The target is a DUF402 domain-containing protein.

Target sequence: MSLDTWYFISFDGDYIYRNVNPPGQNGWNDKLRWQDIIRVCFHPGNFLEPDELYIFTNEREESYLIPLEADGAQKLWGELIERNLFDAELAIKIMSMTDGLYCWPEEDKKM

Starting minibinder sequence: SEELERYERPVKEANELIMKMLEKILAAIPKDPENAEKEIEKISEKYAKKMRKVMVDSGLSEEEIERMWSYALKKMRRKADIRFSFLEIMS

Backbone model:
Amino acid sequence: MSLDTWYFISFDGDYIYRNVNPPGQNGWNDKLRWQDIIRVCFHPGNFLEPDELYIFTNEREESYLIPLEADGAQKLWGELIERNLFDAELAIKIMSMTDGLYCWPEEDKKM
Amino acid sequence: SEELERYERPVKEANELIMKMLEKILAAIPKDPENAEKEIEKISEKYAKKMRKVMVDSGLSEEEIERMWSYALKKMRRKADIRFSFLEIMS
């Protein structure tokens, strides 16, 4: 079963929502505020693994992991760029990579 | 696990080929934008032949080859779509 049939990402003006219902397991959901975001990281995977987004907030220590294959994740990725939460030039560069972890801001000065 | 070890070499070789293919495609677009689609098709056909050889030489079944190839193409298309959308944001 492909991931976009049970991993759903949506957002509005205030929040990003995750609604996750894996086959054969209990589901979960949560949300995070756009205004709480302090850092966004991207892991380009190899061509047999999904790319991954990691969103860090000042509300908790743990990041929010969002696989790019999730339904709505591509749209979220674009919105992050439009809101200047990830540098567009860096994002274009890393979309052609298959390894690494790339963050914006590149240095965490707010913590 | 031992099943993951079976795929280690084909995945590494496939990644190298896909990286080379992507480099060629990205170089071709600015050089001749009016003929970019035709050049991309030529590059893609060349690397598809190389990729199939790697997978067959690794002993993968036809079903495994098709599944891996289908996933890789879908991911590459997603990457290209995203990259173009980001270029529009920058312009």

The structures here, and the binding outcomes drawn from their interfaces, are computed rather than measured.

Our calculations indicate that R78E+F86W disfavors complex formation relative to the starting design, our first reference. On binder helix 3, R78 rests against target Q74, and F86 fits among target W77, I81, A91 and I92. The candidate cannot be placed reliably on the target, so neither the charge reversal nor the larger ring can be singled out, and both are dropped.

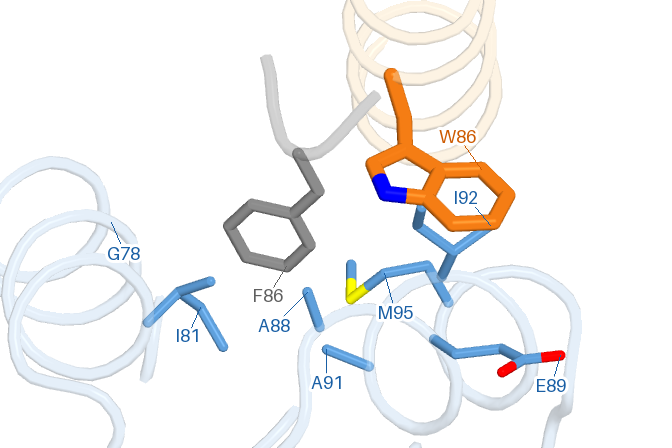
F86W, laid onto the reference pose, with the old side chain gray, the new one orange, and target residues including I81, A91 and I92 blue. Only one of the repeated predictions is pictured each time, with dashes for its possible hydrogen bonds; a bond that most other predictions lack is treated as absent in the text.

With M19H+R83V, the binder is predicted to hold the target far more firmly. On helix 1, H19 keeps methionine's contact with target T98 and adds a hydrogen bond to the target's S96 backbone. On helix 3, V83 touches target M95 as well as I92, a nonpolar surface that plausibly suits valine better than arginine. Binder L26 also meets target M95 and S96. The edits share the credit, and this candidate becomes the reference.

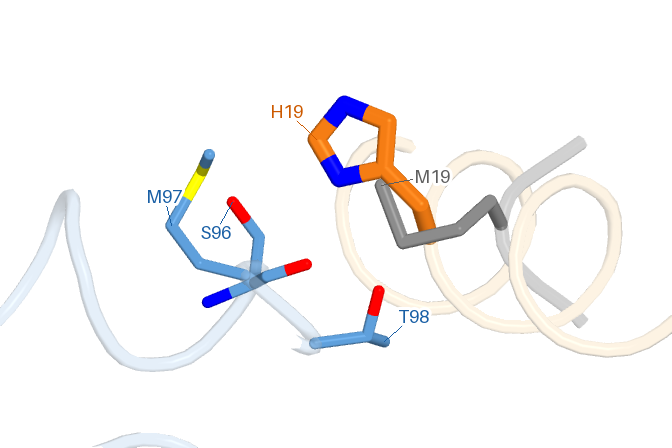
M19H beside target S96, M97 and T98.

We flag M55R+I89V as probably looser than the reference in the model. On helix 2, M55 touches target F47, whereas arginine finds no lasting partner. The shorter V89 keeps target E82 but loses I81. These nonpolar losses may outweigh a new salt bridge from binder R78 to target E69.

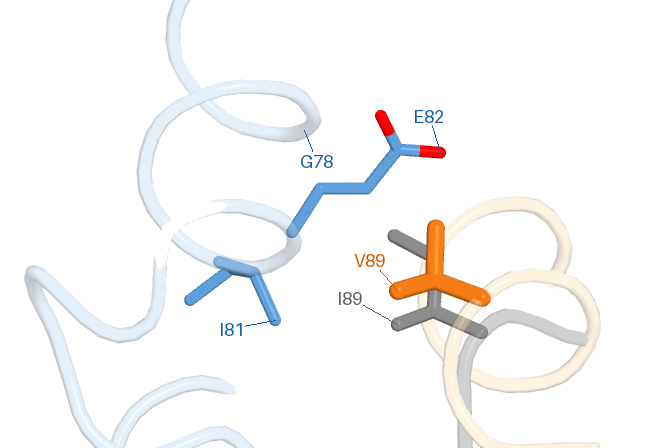
I89V beside target G78, I81 and E82.

Calculations indicate that H19D strongly disfavors complex formation. Histidine engages target S96 and T98, while the aspartate candidate has no trustworthy pose. This lone edit shows that binder position 19 is sensitive, perhaps because a carboxylate is costly to desolvate there.

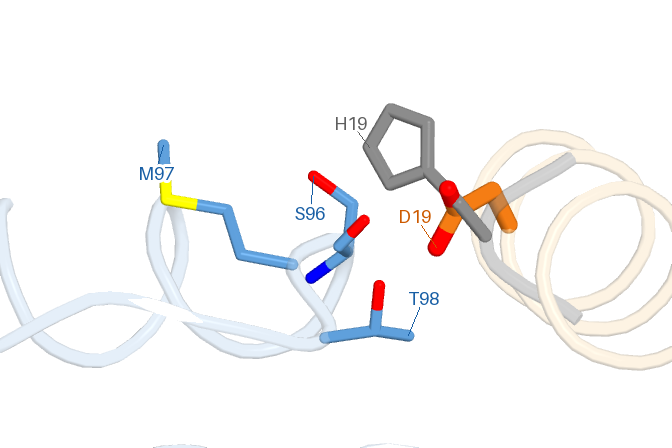
H19D near target S96, M97 and T98.

With R78K+M90L, the binder is expected to hold the target less firmly. R78 lies against target L68, E69 and Q74 and hydrogen-bonds to Q74, which lysine only grazes. L90 adds target I92 to methionine's contacts with A88 and E89, but binder L26 loses target M95 and S96. Arginine's broader end group may matter, though the pairing leaves that open.

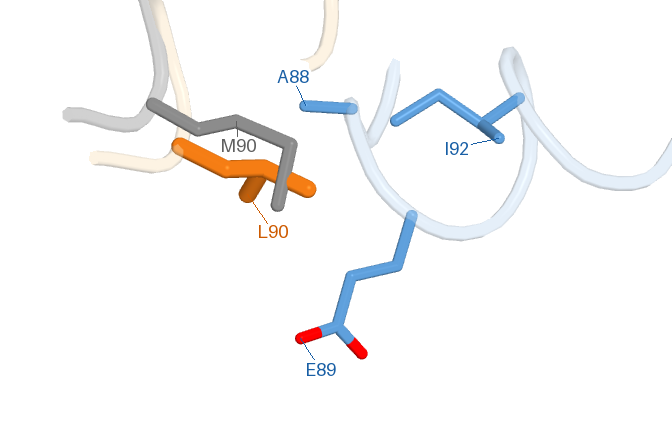
M90L beside target A88, E89 and I92.

The prediction flags N15M+K79V as probably looser than the reference. N15 hydrogen-bonds to the backbone of target F47, and K79 forms a salt bridge with target D51 and a hydrogen bond to the target's M95 backbone. Neither nonpolar replacement can do the same. The pose shifts, leaving M15 against target S96 and T98, which suggests that these polar links help position the binder.

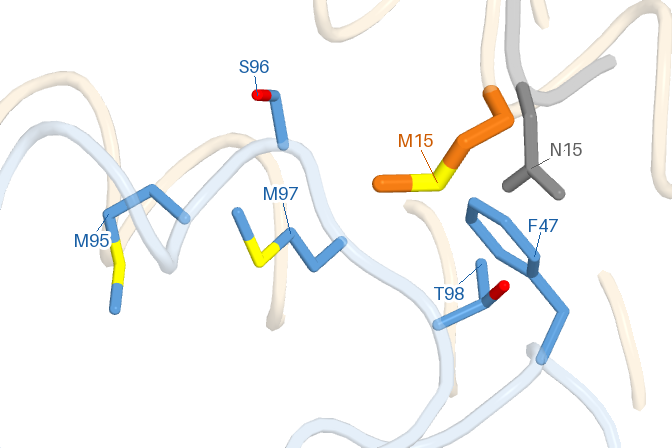
N15M, with the old binder laid onto the new pose, near target F47, S96 and T98.

Our calculations indicate that Y71F disfavors complex formation. On helix 3, the ring still lies against target F47, L48 and E69, and even adds E49 and P50. Removing the hydroxyl, however, removes the hydrogen bond to target E69, which seems to be worth more than the extra packing.

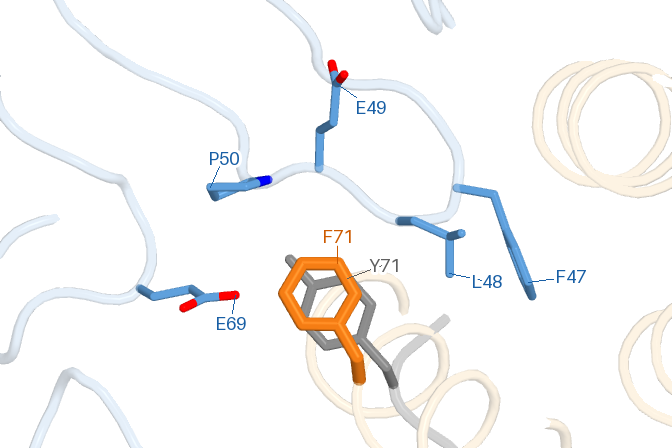
Y71F beside target F47, L48 and E69.

With I18Y, the modelled binder holds the target far more firmly. On helix 1, isoleucine touches only target F47, while tyrosine reaches N46 and T98 as well. Binder M51 also meets target F47. The larger side chain probably helps by spanning two target loops, and this candidate becomes the reference.

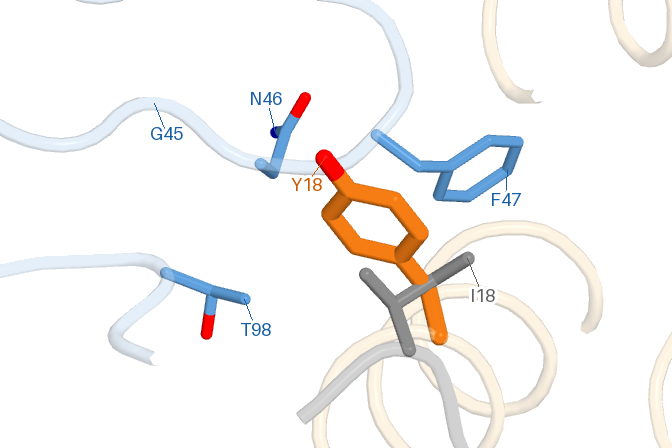
I18Y among target N46, F47 and T98.

We flag L26V+M68E as probably looser in predicted binding. V26 preserves leucine's contacts with target M95 and S96. On helix 3, E68 keeps target L48 but loses F47, and binder R78 loses its packing against target L68 and Q74. A charge beside nonpolar loop residues is a plausible cause, though this candidate does not isolate it.

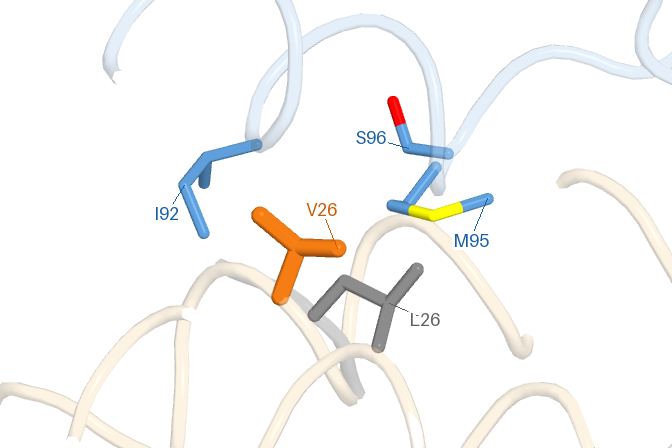
L26V beside target I92, M95 and S96.

By our calculations, K75S+D81T strongly disfavors complex formation. From helix 3, K75 hydrogen-bonds to the backbones of target N46 and E49 and pairs with target D51. The short, neutral serine trades all this for a bond to the target's F47 backbone, while binder N15 loses its own bond there. Binder position 81 only brushes target Q74 either way, so losing lysine is the likelier cause.

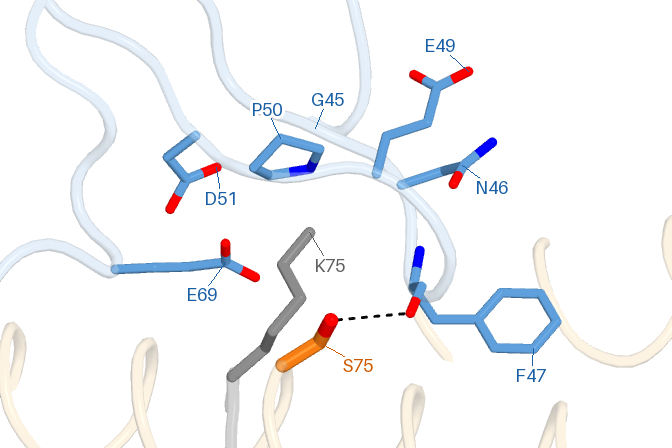
K75S near target N46, F47, E49 and D51.

With L26V+S85D, the binder is predicted to hold the target more firmly. On helix 1, V26 touches target I92 in addition to M95 and S96. On helix 3, D85 hydrogen-bonds to target Q74, where serine had no consistent partner. Since L26V also appeared in a losing pair, the accompanying edit probably makes the difference, although valine's own effect is unknown. Both edits enter the reference.

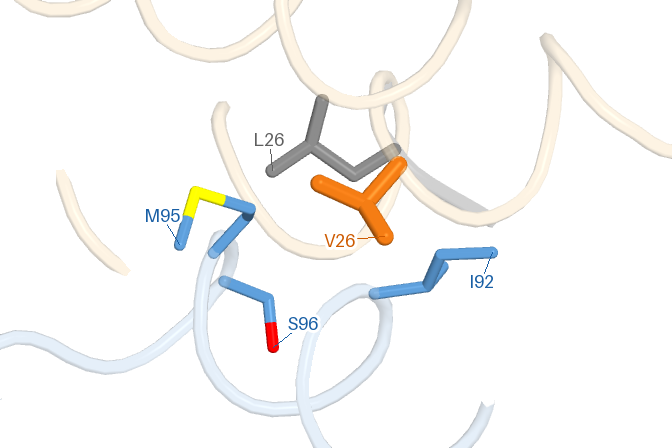
L26V near target I92, M95 and S96.

The model flags Y71K+M90W as probably looser than the reference. Neither new side chain settles against the target. Tyrosine's packing on target F47, L48 and E49 disappears, along with its hydrogen bond to E69 and methionine's contact with target A88. Binder K75 also loses its salt bridge to target D51, so several losses may contribute.

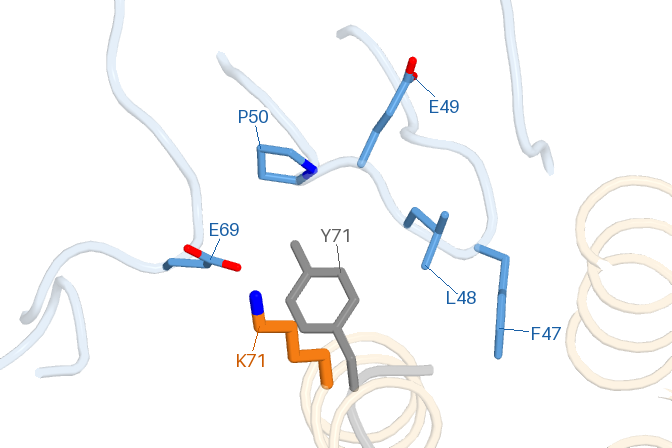
Y71K near target F47, L48, E49 and E69.

Our calculations indicate that P10M+F86V favors complex formation. M10 only skims target F47, though replacing proline may steady helix 1. V86 touches target A88 and I92, whereas phenylalanine reached W77, I81, A91 and I92. The contacts do not readily explain the gain, and both edits pass into the reference.

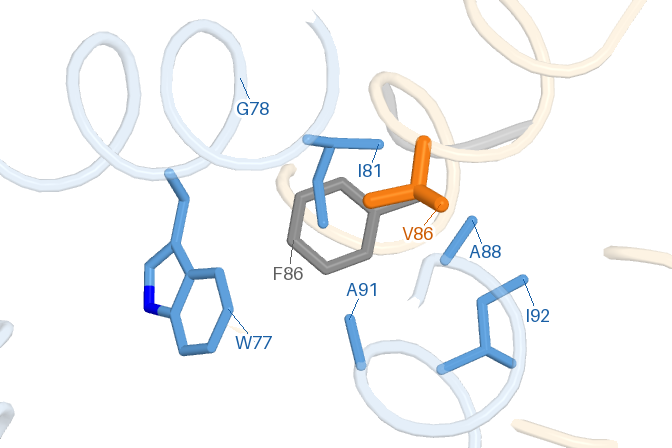
F86V among target W77, I81, A88 and I92.

With V86W, the binder is expected to hold the target less firmly. Tryptophan gives up target A88 and spreads over I81, A91, I92 and M95, but binder V11, V26 and M68 lose contacts elsewhere. The bulky ring may disturb how the rest of the binder sits, so more local packing need not mean a better interface.

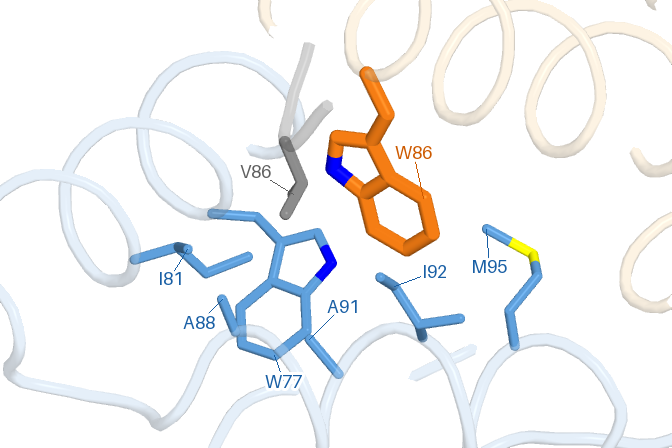
V86W among target I81, A91, I92 and M95.

We flag H19Y+K75D as probably looser in the model. Y19 exchanges histidine's bond to the target's S96 backbone for one to G45 and packs more widely, while binder Y18 loses target N46 and T98. D75 replaces lysine's salt bridge with a negative charge close to target D51. Repulsion is a likely contributor, though the edits are not separated.

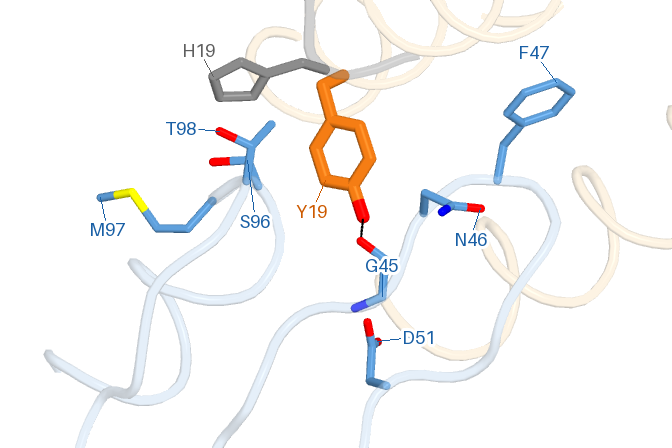
H19Y near target G45, N46, S96 and T98.

Calculations indicate that H19K+K79H is roughly neutral toward complex formation. K19 keeps target T98 but loses the backbone bond to S96. H79 replaces the salt bridge to target D51 with a hydrogen bond and adds another to the target's M95 backbone. Each edit may be tolerated, or their effects may cancel. The reference stays.

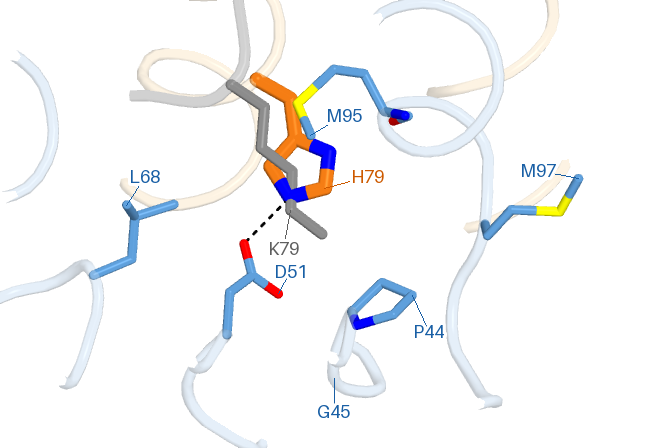
K79H near target D51, M95 and M97.

With K79Y+I82V, the binder is predicted to hold the target far less firmly. Y79 bonds to the target's M95 backbone but no longer engages D51. The smaller V82 keeps target W77 and gains Q74, yet loses L68 and M95. Giving up a polar link and nonpolar packing on neighboring turns of helix 3 probably explains the drop.

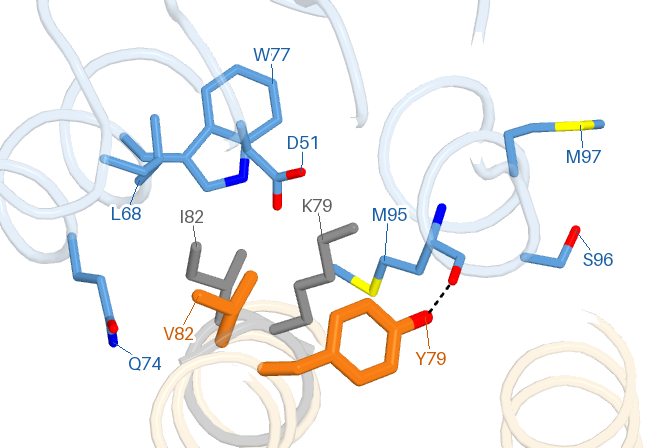
K79Y+I82V among target D51, L68, W77 and M95.

The best design overall carries P10M+I18Y+M19H+L26V+R83V+S85D+F86V. It is predicted to bind far better than the start, with a confidently modelled interface.

Final sequence: SEELERYERMVKEANELYHKMLEKIVAAIPKDPENAEKEIEKISEKYAKKMRKVMVDSGLSEEEIERMWSYALKKMRRKADIVFDVLEIMS

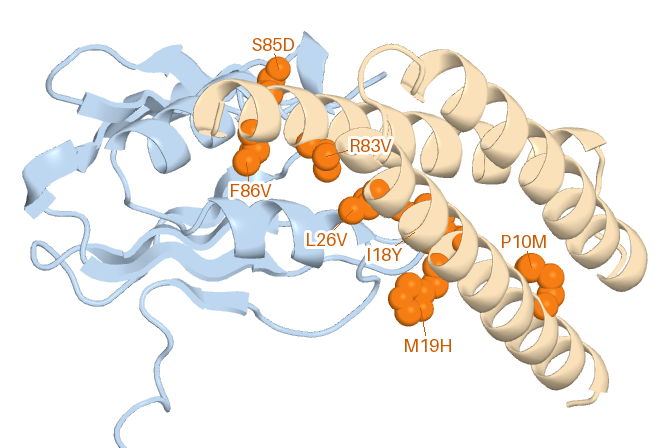
The whole final complex, with the target pale blue, the binder pale orange, and side chains that differ from the start as orange spheres.

The predictions favor a binder that surrounds the target loop containing F47 and L48 with largely nonpolar side chains, here V11, Y18, M51, M55 and M68. Tyrosine at binder position 18, which also reaches target T98, gives the clearest single gain. Polar partners accompany this packing: binder N15 for the target's F47 backbone, the Y71 hydroxyl and R78 for target E69, D85 for target Q74, and K75 for target D51 and the nearby backbone. Binder position 79 appears to need a partner for target D51, whether lysine or histidine. Histidine suits position 19, with lysine tolerated in one pairing.

Against the target's helices, the predictions favor modest aliphatic side chains, namely binder V26, I82, V83, V86 and I89, though most of that evidence comes from paired edits. They directly disfavor aspartate at binder position 19, phenylalanine at 71 and tryptophan at 86. Less directly, they argue against charges at 55 and 68, against a short or acidic residue at 75, and against nonpolar replacements at 15 and 79.